Designing a minibinder against dipeptidase E

The binder covers a surface made mostly of loops, with a few helices contributing charged side chains, on dipeptidase E from Ktedonobacterales (the sequence may be a single domain). All structures and binding effects here are computed predictions, however plausible, and none is measured.

Target sequence: MGSELLLLSNSTVHGMTYLEHAMSAIQEFLGDIRKVYFAPYALADYDDYTAKAQTVFEPLGISLVGLHTQEKPQEALKEAKALFVGGGNSFRLLKSLQQLNLLEVVRQRVEAGALRYMGSSAGTNMACPTLRTTNDMPIVQPDSFASFGLIPFQINPHYIEPDPRLVYMGETRKDRLEQFLEENDVAILGMREGAWLRRSGQKLYLNGTVGARLFRRQQESVEIEAGTDLSWLLDLPARFDQK

Starting binder: SEKEEGMETLKELDHQVNKNEDKSTPYEQEYLNQLMWQVFGLLNGGGPIDYDKVYELFKQIRDKLEEILS

Predicted complex (target, then binder):
């Protein structure tokens, strides 16, 4: 028995509605679970965000409950079977999770196989050991960079290749990830929009309609096609802050 | 202070950009993120702050958002 994760790069693919591109995977992931807690903390208006997510889940017979409406969210998560962590700003999200003291209860219950974890964008970043490979602005200061740590490698969601039309904008995402690897020996998966990871215990697969770019220290980055077995990433050592 | 007001504006723009993510392409998202990073760097660089540049960048961000949402 082990961790069950569904980690979406993004919540919406162009031409589709919220979560539509991954809905079959979401339904399979949830199975018979009919109540899902939702963490709206990555955006500023929790009620509006929760209502948006509810429009997708309620027609499926799934009750989506905002954690922010719970008097004791830690106690709710001790009984919960599924948690969906929404996207937005990763720093805002991490700060809230730390202030609510939710990191440990989620990690322990996910690792025990008792709580299924689904994330999109910033919520997928939170599944990593740290938020340090986010694209997001540090608009608030969390207590530390440590996040849920449900996988041993890093993710960069919404990954895009360098675009010559943006050359005047400074560093590319590729540049920033390579700089991270100068200081850290940790694999990074650049997940394109439309991609997601499905973890079941020690099995990990890249799914979706597009691939991902894998970055490793002192190696050329490589393209990973959708459908690829990435279970070996779960066994890679992760060494943060080591030249 | 003007720095505090600038950071409050950046937080609001960050909310608007992320809230409307589904209406933008990944390249539009990156363009907006790059502008916001420049604002962040100006406000938090530790030296004198060029507020004229900060306000110019805010205008560019808002103009791009309006274009995306139109």
């Amino acid at each position: 028995m082990g961790s069950e994760l569904l980690l979406l790069s993004n919540s919406t693919v162009h031409g589709m509605t919220y979560l539509e591109h991954a809905m079959s995977a979401i339904q399979e992931f949830l199975g018979d679970i009919r109540k899902v807690y939702f963490a709206p903390y990555a955006l500023a208006d929790y009620d509006d965000y929760t209502a948006k997510a509810q429009t997708v889940f309620e027609p499926l017979g799934i009750s989506l409950v905002g954690l922010h409406t719970q008097e004791k969210p830690q106690e709710a998560l001790k009984e919960a079977k599924a948690l969906f962590v929404g996207g937005g700003n990763s720093f805002r999200l991490l700060k809230s999770l730390q202030q609510l003291n939710l990191l440990e209860v989620v990690r322990q219950r996910v690792e025990a196989g008792a709580l299924r974890y689904m994330g999109s964008s910033a919520g997928t970043n939170m599944a990593c050991p740290t938020l340090r490979t986010t694209n997001d602005m540090p608009i608030v200061q969390p207590d530390s960079f440590a996040s849920f740590g449900l996988i041993p490698f890093q993710i960069n969601p919404h990954y895009i290749e360098p675009d010559p039309r943006l050359v005047y904008m400074g560093e590319t995402r590729k540049d920033r990830l390579e700089q991270f690897l100068e200081e850290n020996d940790v694999a990074i998966l650049g997940m394109r929009e439309g991609a997601w990871l499905r973890r079941s215990g020690q099995k990990l697969y890249l799914n979706g309609t597009v691939g991902a770019r894998l970055f490793r220290r002192q190696q050329e980055s490589v393209e990973i096609e959708a459908g690829t077995d990435l279970s070996w990433l779960l066994d890679l050592p992760a060494r943060f802050d080591q030249k | 202070s003007e720095k505090e007001e600038g950071m409050e504006t950046l937080k609001e723009l960050d909310h608007q950009v992320n809230k409307n993510e589904d209406k933008s392409t990944p390249y539009e998202q990156e363009y907006l993120n790059q502008l916001m990073w420049q604002v962040f760097g100006l406000l938090n660089g530790g030296g004198p702050i060029d507020y004229d540049k900060v306000y110019e960048l805010f205008k560019q961000i808002r103009d791009k958002l309006e274009e995306i949402l139109s």

The 70-residue binder meets this surface with its first two helices. Each step makes substitutions in the baseline, the best design so far, and is compared with it.

Q: Does changing His15 to Lys and Gln29 to Arg damage binding?

A: It does; predicted binding suffers greatly. On helix 1, His15 rests against target Ala44 and hydrogen-bonds to its backbone, whereas Lys finds no stable partner. Binder Asp14 and Glu21 also lose hydrogen bonds. On helix 2, Arg29 replaces a hydrogen bond to target Glu193 with a salt bridge, so the disruption along helix 1 seems the likelier cause.

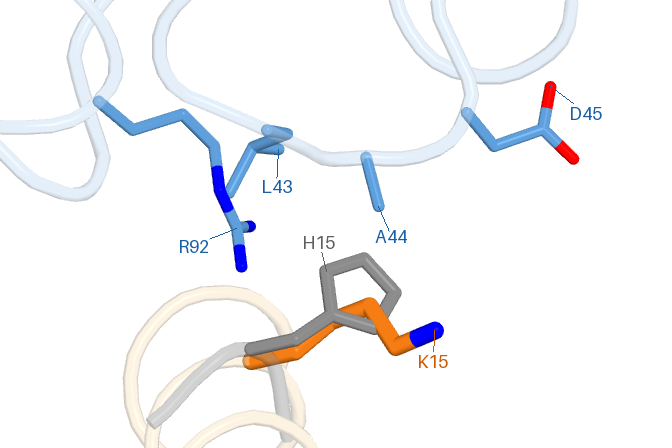
His15 to Lys near target Ala44, with the old side chain gray, the new one orange and target residues blue. Here and below, any dashes link polar atoms that lie close in one sampled model; a bond that most other predictions lack is treated as absent in the text.

Q: Do Lys11 to His and Leu35 to Phe tend to improve or spoil binding?

A: They tend to spoil it, as modelled. His11 keeps the helix 1 contacts with target Arg92 and Ile139 and adds a hydrogen bond to the Ile139 backbone. On helix 2, Phe35 loses the contact Leu makes with target Met169. Either substitution could be responsible.

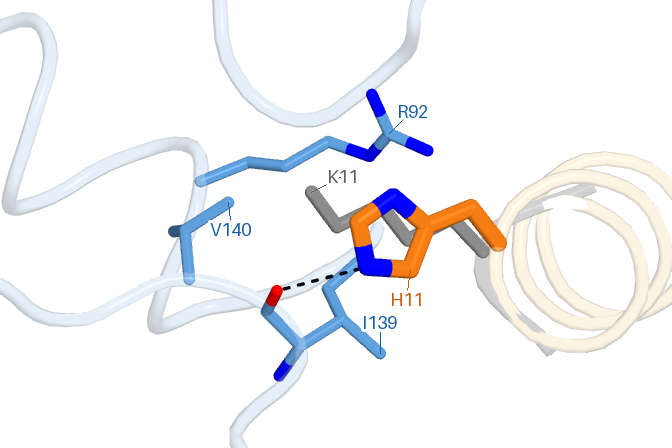
Lys11 to His beside target Arg92, Ile139 and Val140.

Q: Would ordering Glu21 to Asp with Leu35 to Thr give me a better binder?

A: No, the prediction is an equivalent binder, so the baseline stays. The shorter Asp21, on helix 1, gives up a hydrogen bond to target His158 and only grazes it. Thr35 leaves target Met169. Neither contact appears essential, although a new salt bridge from binder Asp14 to target Arg92 may compensate.

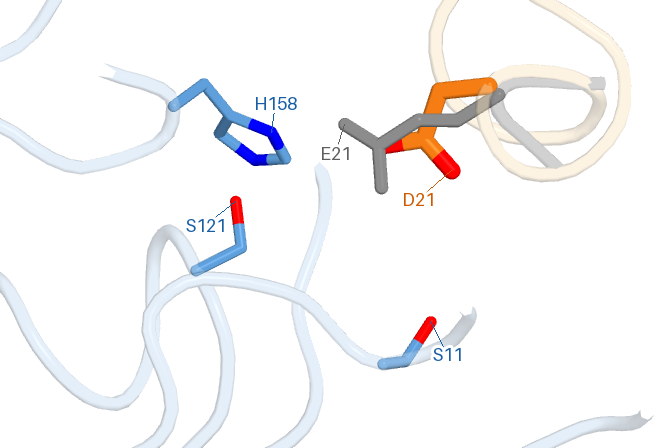
Glu21 to Asp near target Ser11, Ser121 and His158.

Q: How does Lys11 to Trp with Leu35 to Ser fare against the baseline?

A: It fares worse in the prediction. Trp11 keeps the old contacts, hydrogen-bonds to the backbone of target Ile139 and reaches Val140, while Ser35 loses target Met169. Since Thr35 is tolerated, suspicion falls on the ring at position 11, though its contacts do not explain a penalty.

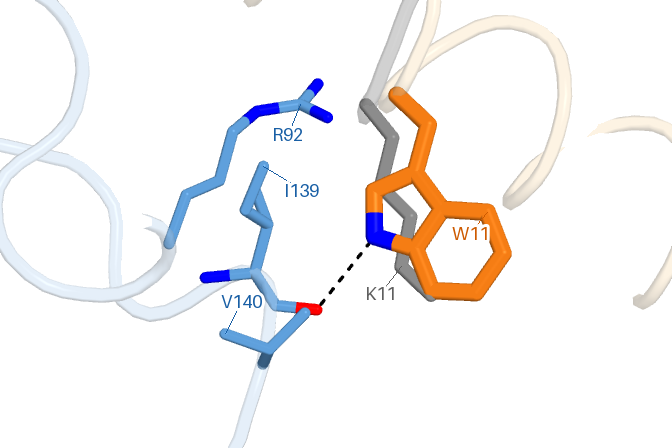
Lys11 to Trp beside target Arg92, Ile139 and Val140.

Q: With Lys19 to Gln and Asp22 to Trp, does the binder become less sticky?

A: Yes, it is predicted to be less sticky. Both sit on helix 1. Gln19 gains a hydrogen bond to target Asp48, where Lys only skims Leu43 and Lys52. Trp22 still lies against target Thr12 but cannot keep Asp's salt bridge with Lys52, a plausible source of the loss.

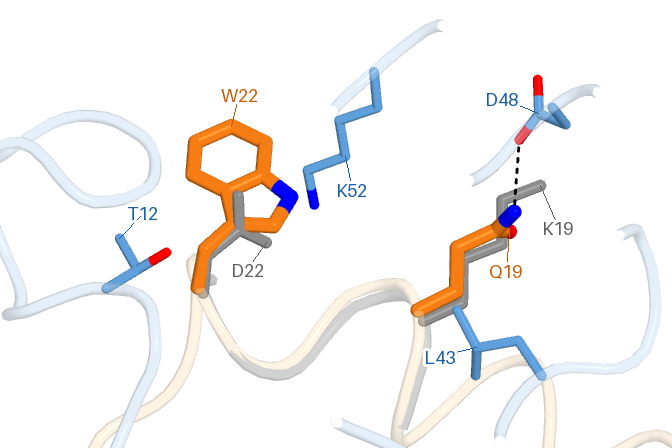
Asp22 to Trp and Lys19 to Gln near target Thr12, Asp48 and Lys52.

Q: Is binding damaged by Lys11 to Leu, Glu21 to Asp and Phe40 to Trp?

A: It is; computed binding suffers. Leu11 still touches target Ile139, but the backbone hydrogen bond to Arg92 disappears. On helix 2, Phe40 covers target Met137 and Pro138, while the larger Trp contacts only Met137. Asp21 again withdraws from target His158, a change tolerated earlier, so the other two are likelier culprits.

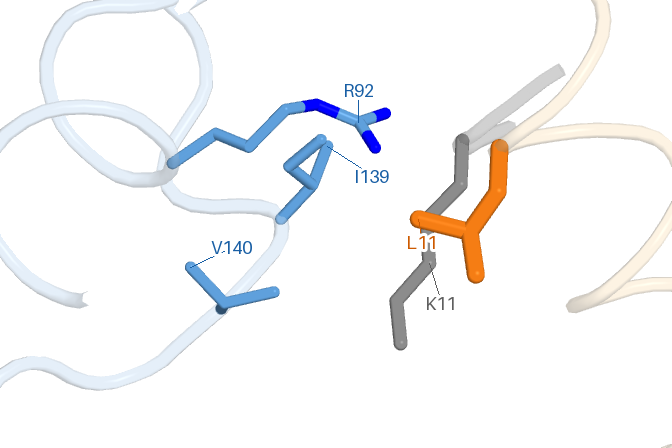
Lys11 to Leu beside target Arg92, Ile139 and Val140.

Q: Do Asp14 to Glu and Glu21 to Asp tend to help or harm binding?

A: They are predicted to harm it severely. Like Asp, Glu14 hydrogen-bonds to target Asn89 and touches Ile139, but neighboring binder His15 loses its bond to the target Ala44 backbone. Asp21 loosens its hold on target His158 as before. The extra methylene at position 14 may push this part of helix 1 out of place.

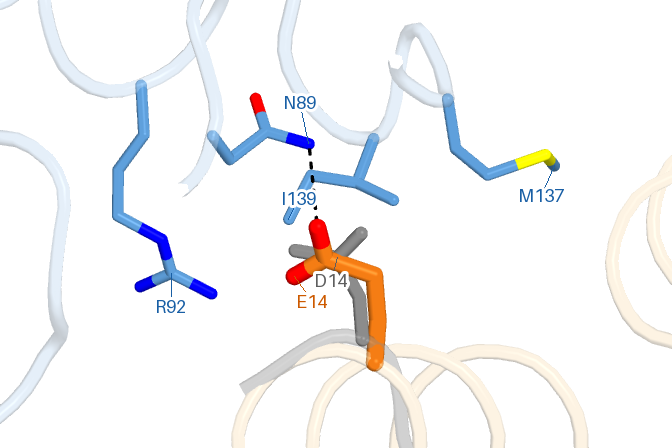
Asp14 to Glu among target Asn89, Arg92, Met137 and Ile139.

Q: Would Tyr27 to Glu, Gln29 to Asp and Leu35 to Lys give me a better binder?

A: No, an equivalent one is expected, and the baseline stays. On helix 2, Glu27 abandons Tyr's contacts with target Ile160, Asp163 and Leu166, and Lys35 leaves Met169. Asp29 puts a negative charge beside target Glu193 in place of a hydrogen bond. These positions seem forgiving, though gains elsewhere, including binder Leu10 against target Met137, may hide a cost.

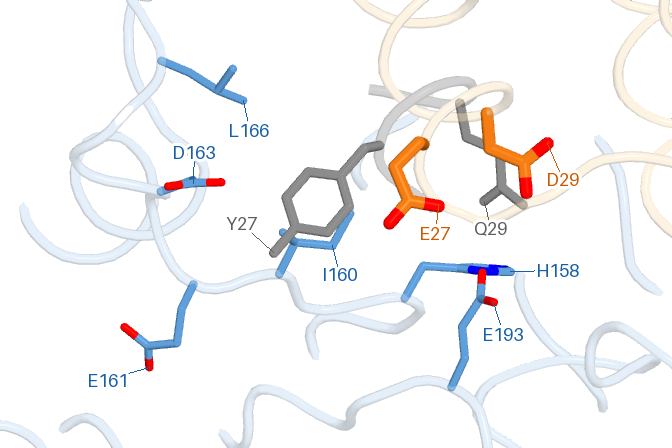
Tyr27 to Glu and Gln29 to Asp near target Ile160, Asp163, Leu166 and Glu193.

Q: How does the variant with Asp22 to Asn and Met36 to Leu compare with the baseline?

A: It is predicted to fare worse. Leu36, on helix 2, touches target Met137 as Met does. Asn22 keeps Asp's shape and its contact with target Thr12, but lacks the charge for a salt bridge with Lys52. Both replacements of Asp22 break that bridge and accompany a decline, suggesting the charge matters.

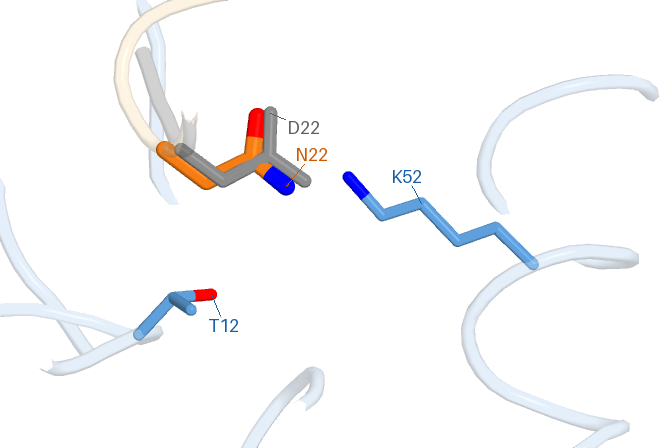
Asp22 to Asn beside target Thr12 and Lys52.

Q: With Leu10 to Met, Lys11 to Met and Trp37 to Ala, is the binder less sticky?

A: Yes, far less sticky by prediction, and no reliable bound arrangement emerges. In the baseline, Leu10 grazes target Ile139, Lys11 rests on it, and Trp37 on helix 2 covers Met137 and Pro138. Stripping that large ring from a hydrophobic patch is the likeliest cause, but the new contacts cannot be judged.

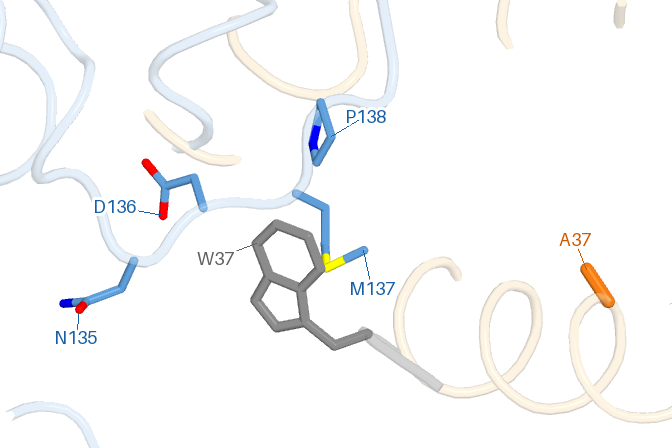
Trp37 to Ala, overlaid on the earlier design's pose, near target Asn135, Asp136, Met137 and Pro138.

Q: Do Lys11 to Leu, Asn33 to Gly and Leu35 to Gln damage binding?

A: They do; modelled binding suffers badly. Leu11 again lacks the backbone bond to target Arg92, and Gln35 leaves Met169. Gly33 gives up Asn's light touch on target Asn135 and Met137, and binder Glu30 loses its salt bridge to target Arg176. Glycine may loosen helix 2 here, but its effect is not isolated.

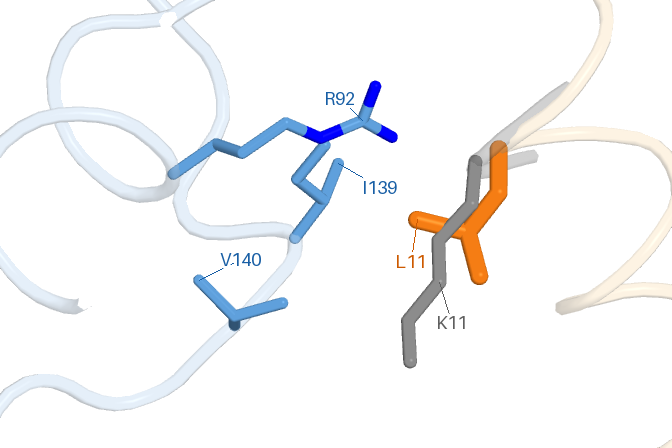
Lys11 to Leu near target Arg92, Ile139 and Val140.

Q: Do His15 to Asn and Asn18 to His tend to improve or spoil binding?

A: They tend to improve it, as computed, and this design becomes the baseline. Asn15 preserves both the packing and the backbone hydrogen bond at target Ala44. One turn along helix 1, Asn18 merely rests on target Gly88, whereas His also hydrogen-bonds to its backbone and reaches Asn89. Exposed loop backbone suits such polar side chains, which may explain the pair's gain.

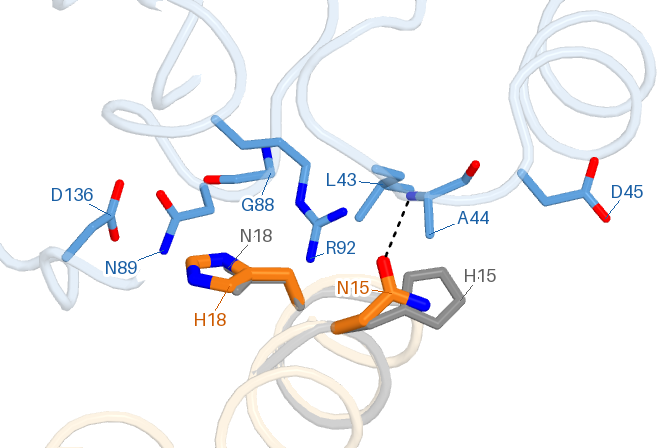
Asn18 to His and His15 to Asn near target Ala44, Gly88 and Asn89.

Q: Would ordering Lys23 to Glu with Gln29 to Tyr get me a better binder?

A: No, it is modelled as equivalent, so neither is kept. Glu23, at the end of helix 1, only brushes target His14, where Lys has no lasting contact. Tyr29 trades Gln's hydrogen bonds to target His158 and Glu193 for packing against His158, apparently at little net cost.

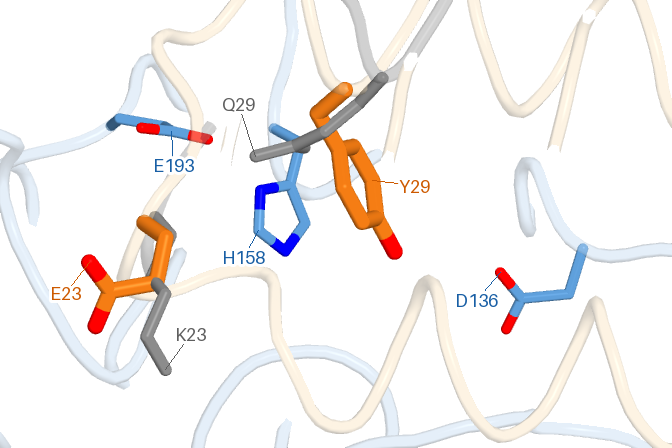
Gln29 to Tyr and Lys23 to Glu, with target Asp136, His158 and Glu193.

Q: How do Pro26 to Glu, Gln29 to Tyr and Gly41 to Arg fare together?

A: They fare about equally with the baseline in the prediction and are set aside. At the start of helix 2, Glu26 keeps Pro's contacts with target Ile160 and Glu193, though it brings like charges together. Tyr29 again leans on target His158. Arg41 barely reaches target Met169 and Glu171, so its added length seems to contribute little.

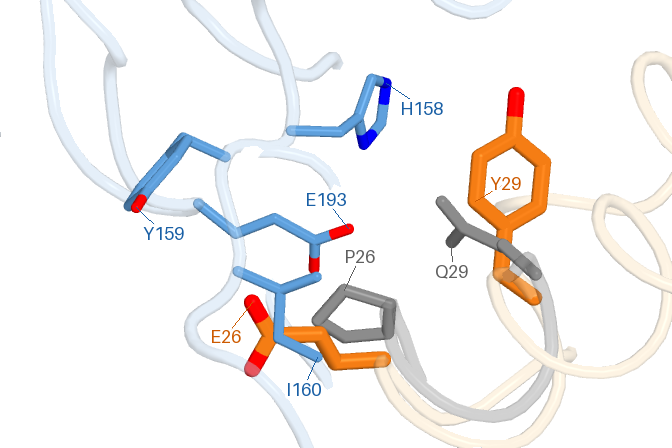
Pro26 to Glu and Gln29 to Tyr near target His158, Ile160 and Glu193.

Q: With Pro26 to Glu, Met36 to Gly and Glu66 to Ala, does the binder become less sticky?

A: No, it is predicted to become stickier, and this is the new baseline. Glu26 sits as in the previous step, and position 66, on helix 3, has no steady target contact either way. Gly36 nearly vacates target Met137, which binder Leu10 and Asp14 now touch, while binder Trp37 gains a hydrogen bond to the target Asn135 backbone. Removing Met36 may let Trp37 settle, but no substitution can be credited alone.

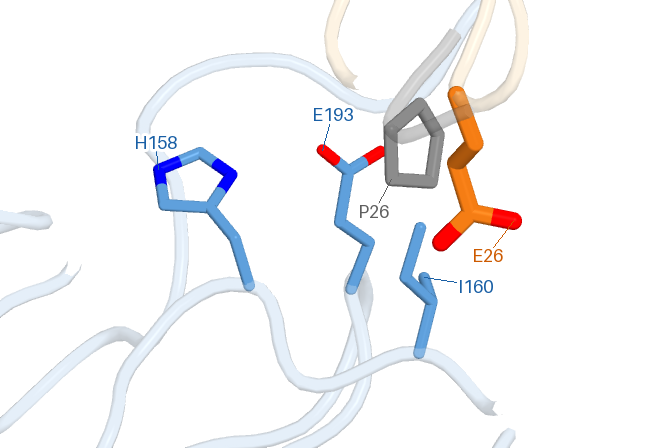
Pro26 to Glu beside target His158, Ile160 and Glu193.

Q: Does changing Glu21 to Gly and Gln38 to Arg damage binding?

A: It doesn't; predicted binding is stable, and the baseline stays. Gly21 loses contact with target His158, again suggesting that this contact is dispensable. On helix 2, Arg38 lies against target Met169 as Gln does, probably because both offer a stretch of methylene groups.

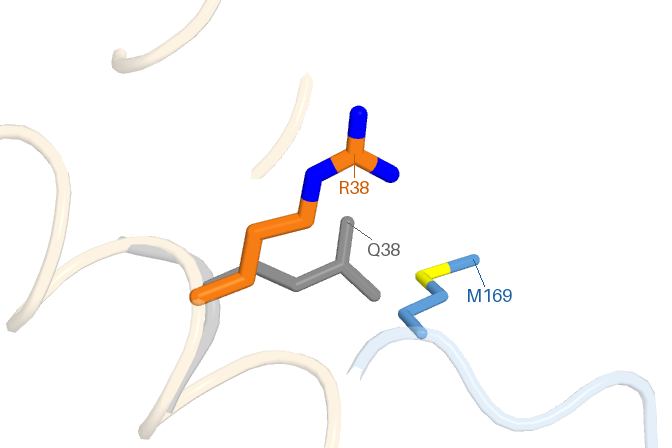
Gln38 to Arg beside target Met169.

Q: Do Lys11 to Ala and Tyr27 to Ala tend to improve or spoil binding?

A: They seem to do neither in the model, and are not kept. Ala11 still touches target Ile139, and this baseline already lacks the backbone bond to Arg92. Ala27 gives up target Leu166. Neither long side chain appears necessary here.

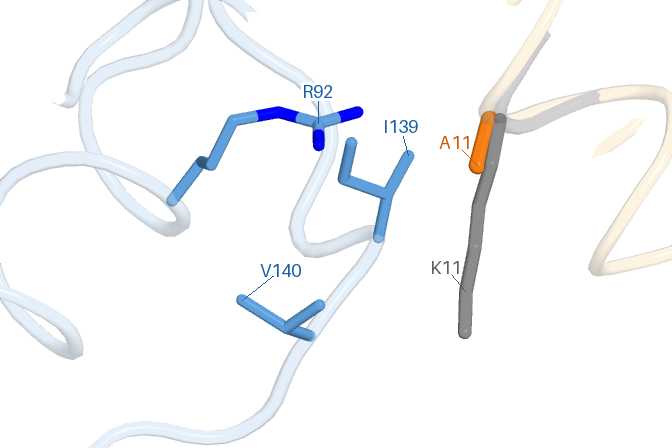
Lys11 to Ala near target Arg92, Ile139 and Val140.

The best design overall carries His15 to Asn, Asn18 to His, Pro26 to Glu, Met36 to Gly and Glu66 to Ala. It is predicted to bind far better than the start, with a confidently modelled interface.

Final binder: SEKEEGMETLKELDNQVHKNEDKSTEYEQEYLNQLGWQVFGLLNGGGPIDYDKVYELFKQIRDKLAEILS

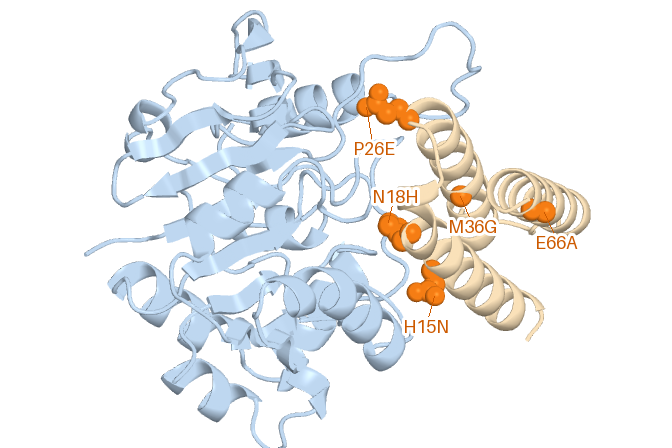
The final complex, with the target pale blue, the binder pale orange and side chains that differ from the start as orange spheres.

On helix 1, the predictions favor a short acid at binder position 14 against target Asn89, Asn at 15 and His at 18 bonding to the backbones of target Ala44 and Gly88, and Asp at 22 paired with target Lys52. On helix 2, they favor binder Trp37 and Phe40 over the hydrophobic target Met137 and Pro138, with room at position 36. Binder Glu30 pairs with target Arg173, though no step varies it.

Binder positions 21, 27 and 35 look tolerant, as does 29 for Asp or Tyr. The predictions argue against lengthening Asp14, putting Lys at 15, removing the charge at 22, shrinking Trp37, or placing rings or large hydrophobic side chains at 11. Each warning is an inference from substitutions made in combination.